# Fitting an antibody Fv to a Pseudonocardia anti-sigma factor

How does an antibody hold a surface where acidic and basic side chains sit among exposed tryptophans, leucines and prolines? Its loops have to cover the greasy patches while finding partners for the charges and backbone groups they bury. That is the problem posed by this site on an anti-sigma regulatory factor (Ser/Thr protein kinase) from Pseudonocardia. All structures and binding effects here come from computation, not experiment.

Target: MDTGNETRSAALHWHLPPAPAAVGLVRRRLDAALRERDVPDEAHEAVLLVANELAANAVEHGEGSVDVDATFSDGSVRIAVRDASADPPRLRSPSPSSLRGRGLLVVDSLATRWNWSTDGAGKTVWAEVPTDRALDGAAQRP

Starting Fv: VH: EVKLVESGPELKKPGETVKISCKASGFTFTIYFLNWVKQAPGKGLKWMGWIDAKTGKPTYADDFKGRFAFSLETSASTAYLQINNLKNEDTATYFCARGPHGRGTNGYWGQGTTLTVSS VL: DIVMTQAPATLSVTPGDRVSLSCRASQSIDIQLYWYQQKSHESPRLLLKYASTQMSGIPSRFSGSGSGSDFTLTINSVEPEDVGMYYCQNVYSQSQTFGGGTKLEIK

Folding the sequences together gives this model.
Amino acid sequence: MDTGNETRSAALHWHLPPAPAAVGLVRRRLDAALRERDVPDEAHEAVLLVANELAANAVEHGEGSVDVDATFSDGSVRIAVRDASADPPRLRSPSPSSLRGRGLLVVDSLATRWNWSTDGAGKTVWAEVPTDRALDGAAQRP
Amino acid sequence: EVKLVESGPELKKPGETVKISCKASGFTFTIYFLNWVKQAPGKGLKWMGWIDAKTGKPTYADDFKGRFAFSLETSASTAYLQINNLKNEDTATYFCARGPHGRGTNGYWGQGTTLTVSS
Amino acid sequence: DIVMTQAPATLSVTPGDRVSLSCRASQSIDIQLYWYQQKSHESPRLLLKYASTQMSGIPSRFSGSGSGSDFTLTINSVEPEDVGMYYCQNVYSQSQTFGGGTKLEIK
Repeated sequence: MDTGNETRSAALHWHLPPAPAAVGLVRRRLDAALRERDVPDEAHEAVLLVANELAANAVEHGEGSVDVDATFSDGSVRIAVRDASADPPRLRSPSPSSLRGRGLLVVDSLATRWNWSTDGAGKTVWAEVPTDRALDGAAQRP
Repeated sequence: EVKLVESGPELKKPGETVKISCKASGFTFTIYFLNWVKQAPGKGLKWMGWIDAKTGKPTYADDFKGRFAFSLETSASTAYLQINNLKNEDTATYFCARGPHGRGTNGYWGQGTTLTVSS
Repeated sequence: DIVMTQAPATLSVTPGDRVSLSCRASQSIDIQLYWYQQKSHESPRLLLKYASTQMSGIPSRFSGSGSGSDFTLTINSVEPEDVGMYYCQNVYSQSQTFGGGTKLEIK
């Protein structure tokens, strides 16, 4: 069995415990995958920030295990984080660390699009982030 | 230039079917959600649902789970709203809009399609 | 579905007035609320996203506040061009309902 090629696949999956350490693990594994793909520094940081906030939301406001999927396509990556809570994600973190982060507002500013869904047993929050600074052909504001 | 251009006004009778189009230009159509919004004459805005332009999967608000269908023609960057078995209460202006989150937020709207249903 | 309640239904004002429009959600929506202006015969214009974030090109006199279930749009000094309808919308991915609107008119 060989899990050593996770960072080179177009689709990556991690099943993690619902603990603060999971956030750091997601960030480290994505960092490796982005380096292997030579993602430009600015896009690299944006992906890590988005992944950090999605994972933190799942750990801080969700329940149960945390499942993370990263799917690379031409010019973008989709980060999806699932937890066992059906409750909507919070855009602002109420935690003591909120002075540093703005929760999913960071995701909103960096992602081409994001959303969430529930199947009643859990929720998935996902975001699509450009990896090559490719123009998406649309302005966020008029 | 990001634009959403809807089809022209419709005059219909009860029992008929209408299909309203929303053509997108100036952006990559398949990476956004497209909303449909109803506004009856003199009334407020009512969210009908959206369609994920990437997957073609529609989501309908409760009041619109029936006679209403969202669809796409991806090759033409066009979304469609079909209303079957028209009723007088379907008389309204119908808007399409891009959103809701991220850079694809609800800042871009079509001009609206006026539908009149009368006997 | 989440019910969005706006008050007042009509607000008659004099240019220069500071006015506040209320929007209440039937359950917490955090800050996932958008504010729109709609002038006669026009499409809605997005003023604010996420309760307080002003869209590009929107005059600074428009501001928003609130979180959870109680939200306020404030127009710091009303101008004649501000006449129209104002709507709030919750933007939860599962429910995107609008409020009933507030009509702003000049006395």

Heavy- and light-chain residues carry the prefixes H: and L:, and target residues carry none. Numbering is sequential along each chain. Each design is built on the best design so far and compared with it.

## The third CDRs and their neighbours

Design 1 is L:S95T. The interaction between the target and this variant is predicted to suffer badly. L:S95, in CDR-L3, has no stable contact with the target, and the variant cannot be placed reliably. The contacts do not explain why an added methyl group costs so much. The serine stays.

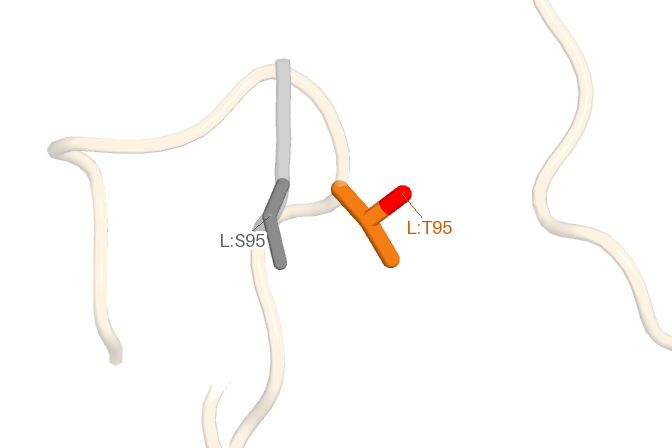
L:S95T, with no target residue near enough to draw; in close-ups the old side chain is gray, the new one orange and target residues blue. Each close-up shows one of several predicted models, with close polar atoms joined by dashes; the text goes by what most predictions agree on, which may be fewer bonds.

Design 2 combines H:H101Q, L:Q32M and L:Q94L, which in the model probably impair binding severely. H:H101 in CDR-H3 lies against W114 and N115. L:Q32 in CDR-L1 touches L91 and hydrogen-bonds to the P89 backbone, while L:Q94 in CDR-L3 bonds to the W116 backbone. Methionine and leucine cannot replace those polar links, but with no dependable binding mode the cause is unresolved. The mutations are dropped.

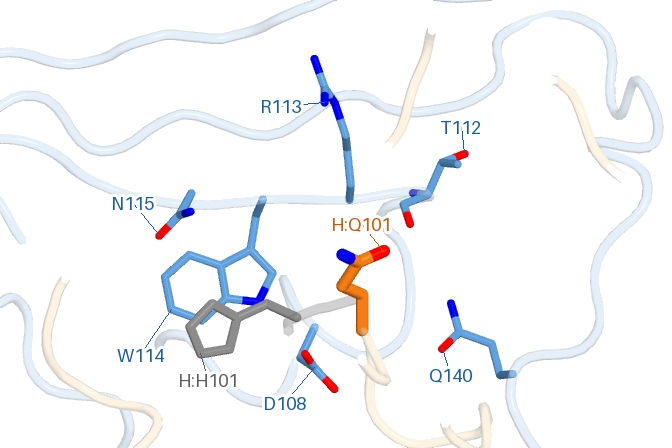
H:H101Q laid onto the earlier pose, near D108, R113, W114 and N115.

Design 3 pairs H:F33Y with H:H101Q. Relative to the starting Fv, it is a far poorer predicted binder, again without a convincing pose. H:F33 in CDR-H1 normally rests on R113 and W126, where an added hydroxyl may not fit. Designs 2 and 3 both lose the histidine ring, making that a suspect, though it is never tested alone. Neither mutation is kept.

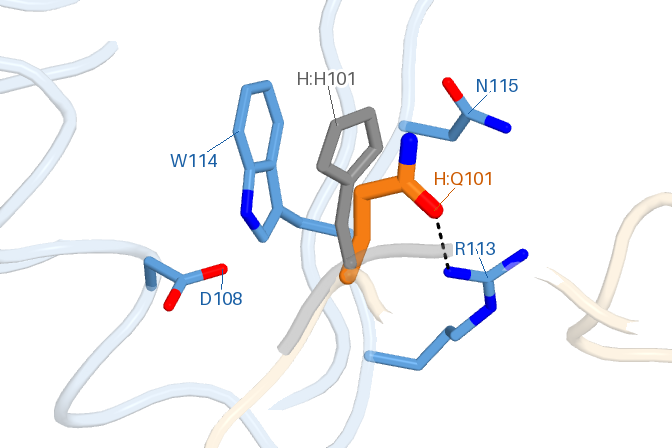
H:H101Q beside D108, R113, W114 and N115.

## The first CDRs and the surface from P88 to W116

Design 4 is H:I31D, in CDR-H1. Its computed effect on binding is positive. The isoleucine touches T112 and bonds to R113 through its backbone; the aspartate keeps only the T112 contact and approaches the like-charged E128. In CDR-H3, H:G104 loses its backbone bond to T112, while H:R103 gains one to D108 and settles against S109. The benefit may come from this reseating of the loop. H:D31 is carried forward.

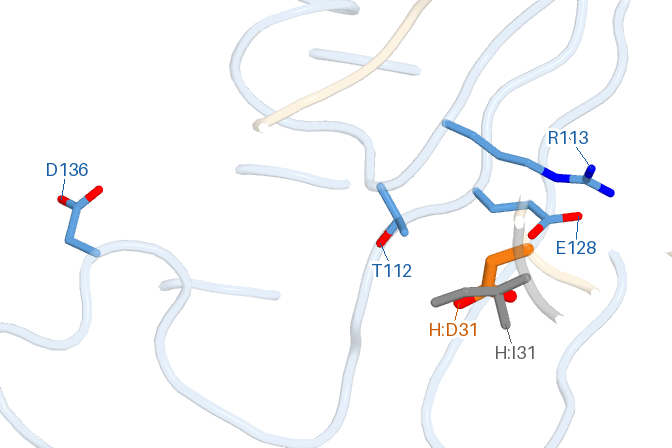
H:I31D with T112, R113, E128 and D136.

Design 5 combines H:Y32I, L:I31M and L:Y92L. In this variant, the modelled interaction is strengthened. H:Y32 by now only grazes T112 and R113, and the isoleucine grazes R113. In CDR-L1, methionine trades contacts with L91, S93 and L105 for one with R92. In CDR-L3, leucine keeps the tyrosine's contact with P88 and adds W116, a plausible match for an aliphatic side chain. L:S93 also packs against W116 and takes over the bond to its backbone from L:Q94. No single mutation can be credited, and all are kept.

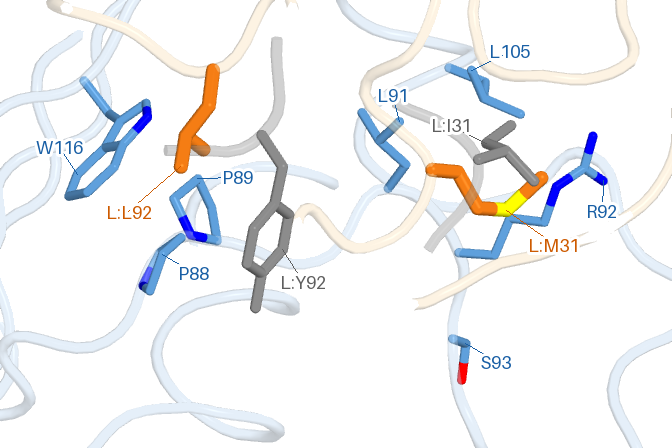
L:I31M and L:Y92L among P88, L91, R92, L105 and W116.

Design 6 pairs H:D52N with L:L92F. The predicted interaction with the target suffers. In CDR-H2, the salt bridge from H:D52 to R113 becomes a hydrogen bond from a neutral amide. Phenylalanine still covers P88 and W116, but L:D30, L:M31 and L:S93 lose contacts with L91, R92 and W116 respectively, even as H:R103 gains a bond to the S109 backbone. Either the missing charge or the bulkier ring could be responsible. Both mutations are discarded.

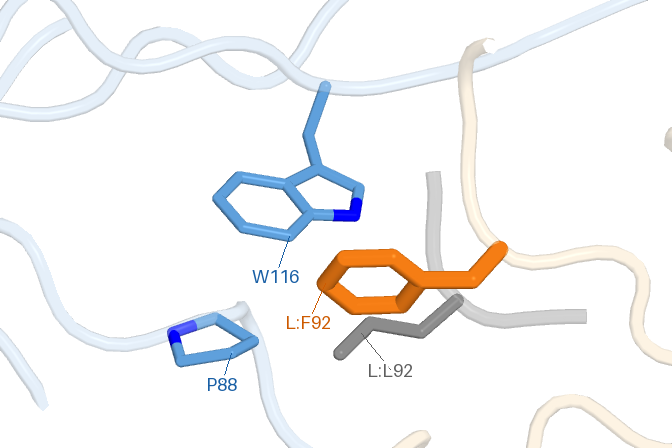
L:L92F against P88 and W116.

Design 7 is H:I32V, which probably makes no difference to computed binding. Both β-branched side chains only brush R113, so the extra carbon of isoleucine seems to add little. The bond from L:S93 to the W116 backbone disappears without evident cost. H:I32 stays.

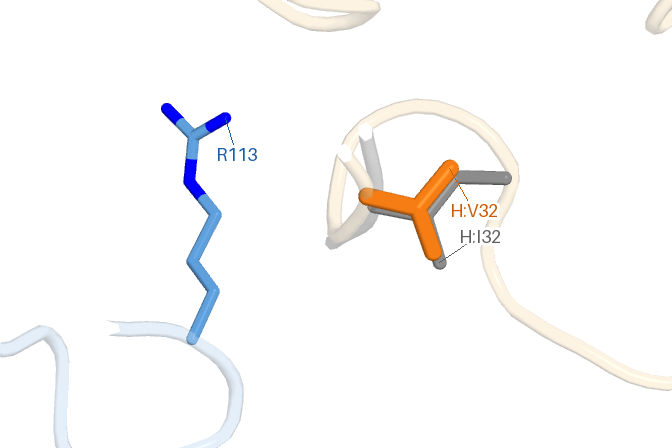
H:I32V next to R113.

## CDR-L2 and the heavy-chain contacts around R113

Design 8 pairs H:N106G, in CDR-H3, with L:T53I, in CDR-L2. Relative to the best design so far, it is a better predicted binder. Neither position holds a lasting contact before or after. Elsewhere, H:K54 gains a hydrogen bond to S76 and L:S93 loses its bond to the W116 backbone. The contacts offer no clear explanation, although glycine might let CDR-H3 relax. Both mutations are carried forward.

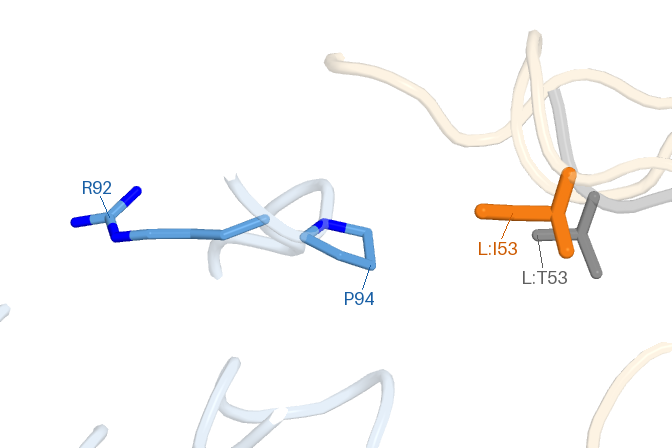
L:T53I near R92 and P94.

Design 9 combines H:I32L, H:F33I and L:S52H. Their modelled effect on binding is negative. The backbone of H:I32 now hydrogen-bonds to R113, whereas leucine only skims that residue. H:I33 still meets R113 but lacks the phenylalanine's contact with W126. In CDR-L2, the histidine brushes R92, where serine had no regular partner. The CDR-H1 losses look the likelier cause, and nothing is kept.

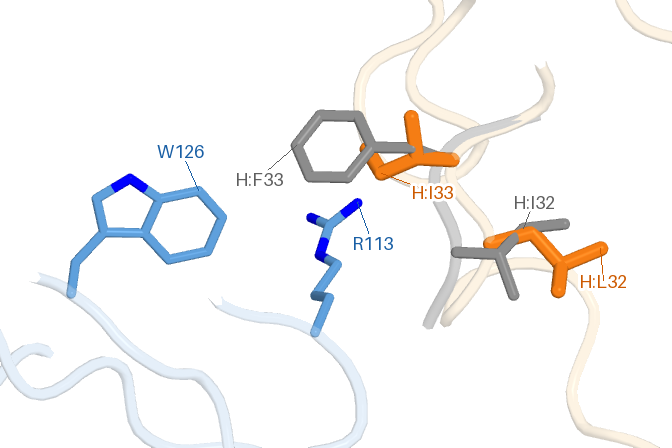
H:F33I and H:I32L with R113 and W126.

Design 10 combines H:G26P, H:F33W and L:I53V. In this variant, the predicted interaction is greatly weakened. Proline gives up the glycine's faint contact with D136, tryptophan retains R113 and W126, and valine newly touches L105. However, H:I32 loses its bond to R113, H:K54 its bond to S76, and H:H101 its contact with N115. A larger ring or a stiffer backbone may distort CDR-H1. The mutations are dropped.

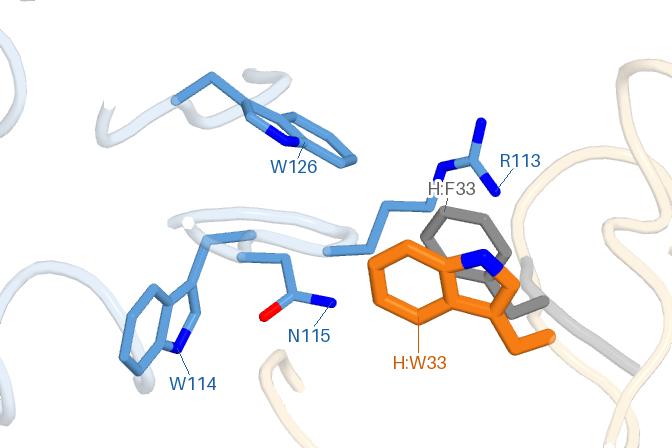
H:F33W with R113, W114, N115 and W126.

Design 11 pairs H:D31Q with L:L92Y. The computed interaction with the target suffers heavily. In the best design so far, H:D31 has acquired a salt bridge to R133; neutral glutamine keeps only the T112 contact. Tyrosine keeps P88 but loses the leucine's packing and backbone bond with W116. The Fv shifts, bringing H:F33 and H:W50 onto N115 and taking H:H101 off W114. Either mutation could contribute, and neither is kept.

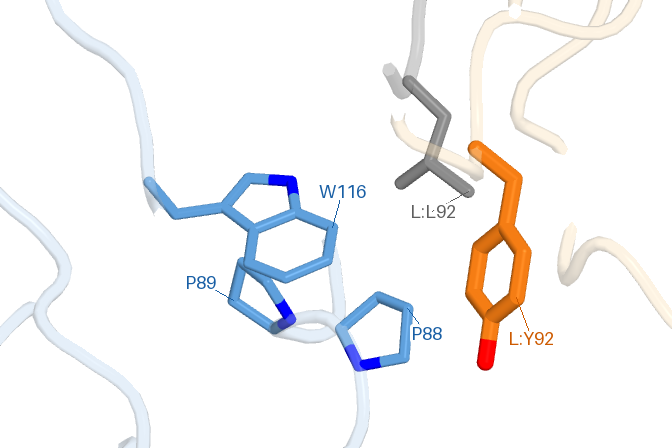
L:L92Y beside P88, P89 and W116.

Design 12 is H:I32L alone, which probably impairs binding in the model. As in design 9, the backbone bond to R113 gives way to a glancing contact, and here H:H101 also leaves N115. Since valine was tolerated earlier, branching at the β-carbon may matter more than size, perhaps by setting the loop's shape. The isoleucine stays.

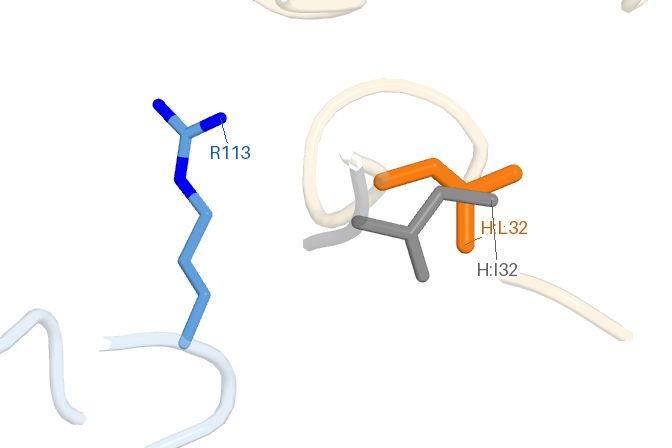
H:I32L next to R113.

## Around D108

Design 13 pairs H:G102S with L:D30G. Relative to the best design so far, it is a poorer predicted binder. H:G102 bonds to D108 through its backbone, while serine instead touches R113 and bonds to the W114 backbone. Removing the CDR-L1 aspartate removes its bond to the L91 backbone. The Fv moves, gaining some packing but losing the H:D31 salt bridge and the hold of H:I32 and H:F33 on R113. Position H:102 may lack room for a side chain, though this pair cannot settle that. Both mutations are discarded.

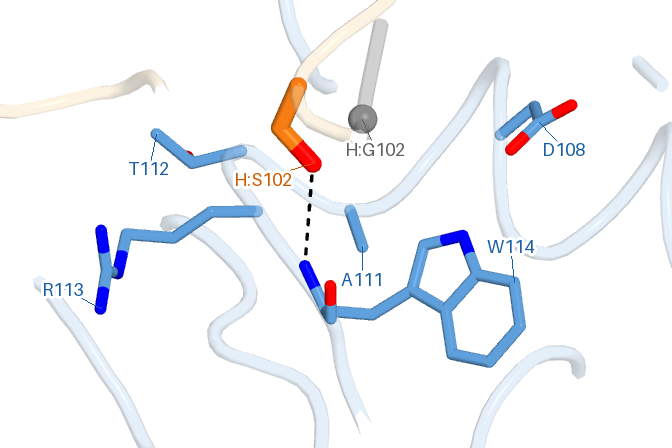
H:G102S among D108, A111, T112, R113 and W114.

Design 14 pairs H:D52T with H:R103H. The predicted effect on binding is strongly negative, and no trustworthy pose emerges. H:D52 normally pairs with R113. H:R103 forms backbone-to-backbone bonds with D108 and A111, lies along S109 and L135, and makes a salt bridge to D136. Threonine is uncharged and histidine is shorter and mostly neutral, so both salt bridges are presumably forfeited. Neither mutation is kept.

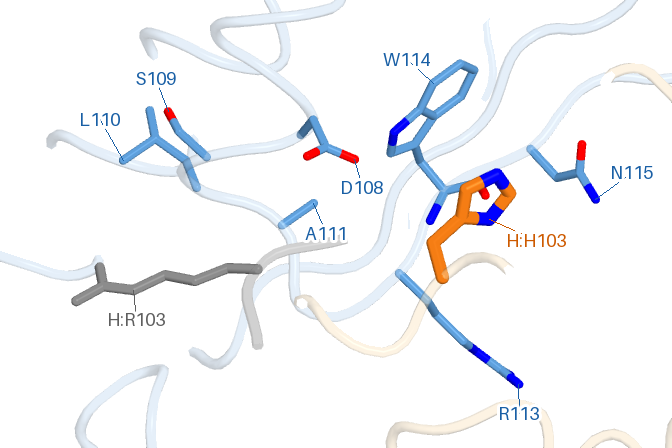
H:R103H laid onto the earlier pose, near D108, S109, A111 and R113.

Design 15 is L:Y50F, in CDR-L2. In this variant, the modelled interaction is preserved. The ring still packs against L91, L105 and D108, but the hydrogen bond to D108 goes, as do the H:K54 bond to S76 and the H:H101 contact with N115. The ring appears to matter more than its hydroxyl, perhaps because D108 has other partners in L:K49 and H:G102. The tyrosine stays.

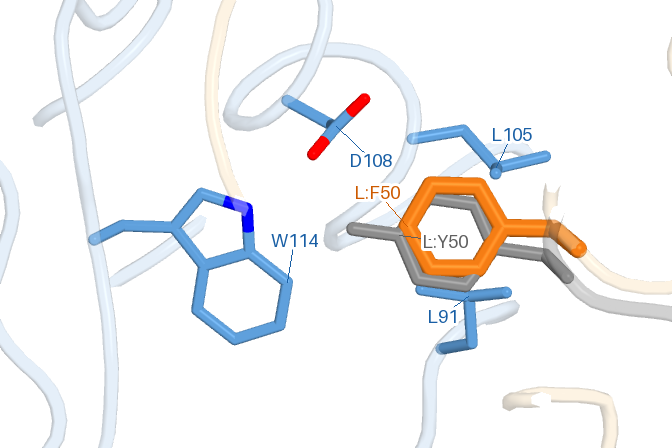
L:Y50F with L91, L105, D108 and W114.

## CDR-H1 and CDR-H2

Design 16 is H:I32Y, restoring the starting residue. The predicted interaction with the target suffers severely. Tyrosine only grazes R113 and R141, and the backbone bond to R113 is lost. The pose shifts, with H:H101 moving from W114 to D108 and the H:D31 salt bridge to R133 breaking. This again suggests that the current loop needs a compact, β-branched residue here. H:I32 stays.

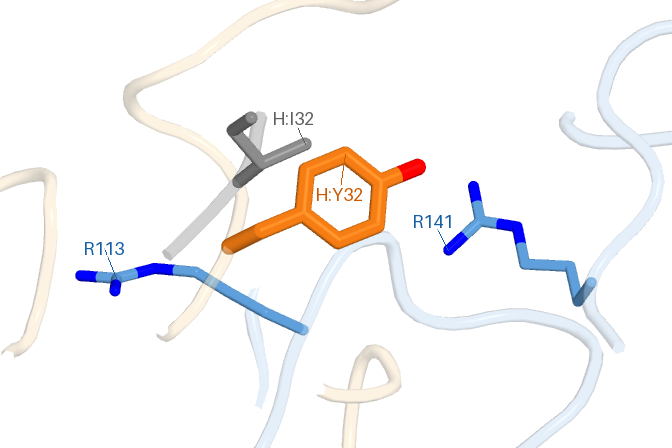
H:I32Y with R113 and R141.

Design 17 combines H:F33L, H:D52V and H:K54R, which in the model probably impair binding greatly. Leucine keeps R113 but loses W126, and valine lays a nonpolar group against R113 in place of a salt bridge. Like the CDR-H2 lysine, arginine pairs with E128 and sits near the like-charged R113, but it loses S76. New backbone bonds from H:T30 and H:D31 to R113 evidently do not compensate. The mutations are dropped.

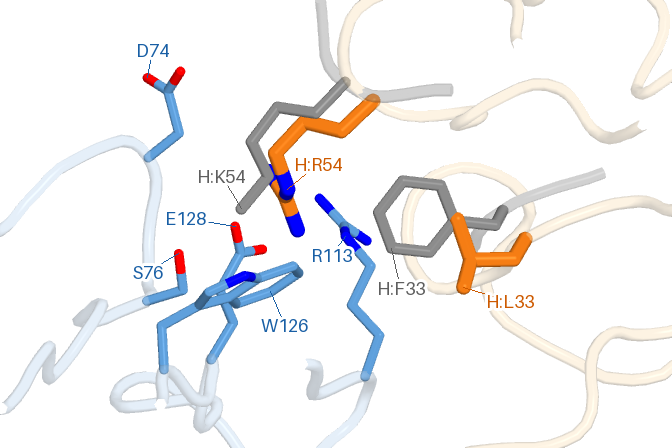
H:K54R and H:F33L with D74, S76, R113, W126 and E128.

## What the target wants

The best design overall is design 8, predicted to bind far better than the starting Fv. It carries H:I31D, H:Y32I, H:N106G, L:I31M, L:T53I and L:Y92L.

Final Fv: VH: EVKLVESGPELKKPGETVKISCKASGFTFTDIFLNWVKQAPGKGLKWMGWIDAKTGKPTYADDFKGRFAFSLETSASTAYLQINNLKNEDTATYFCARGPHGRGTGGYWGQGTTLTVSS VL: DIVMTQAPATLSVTPGDRVSLSCRASQSIDMQLYWYQQKSHESPRLLLKYASIQMSGIPSRFSGSGSGSDFTLTINSVEPEDVGMYYCQNVLSQSQTFGGGTKLEIK

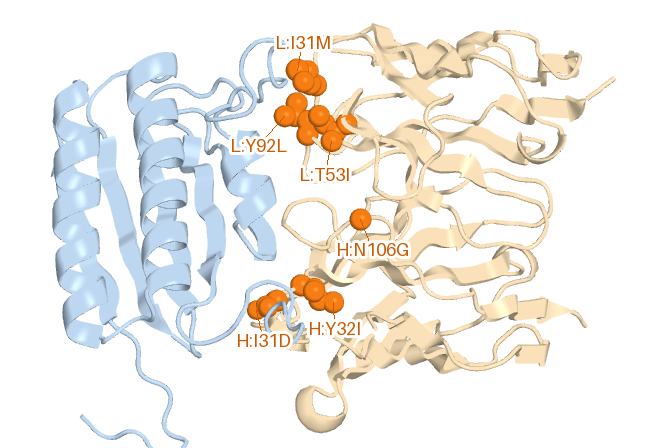
The final complex, with the target pale blue, the Fv pale orange and side chains that differ from the start as orange spheres.

The predictions favor complementary charges spread across the site: H:D31 for R133, H:D52 for R113, H:K54 for E128, H:R103 for D136 and L:K49 for D108. Between them, they favor phenylalanine at H:33 over R113 and W126, histidine at H:101 against W114 and N115, and glycine at H:102 beside D108. On the light chain, the nonpolar patches suit tyrosine or phenylalanine at L:50 over L91 and L105, and leucine at L:92 against P88 and W116. Many of these preferences rest on grouped mutations, and L:K49 is never varied.

Single mutations give the clearest guidance. The predictions favor aspartate over isoleucine at H:31, and a β-branched residue at H:32, where leucine and especially tyrosine are best avoided. They also favor keeping serine at L:95, although it has no stable target contact. More tentatively, they argue against neutralizing H:D52, replacing H:F33 or putting an aromatic ring at L:92, since every mutation set that does so lowers computed binding.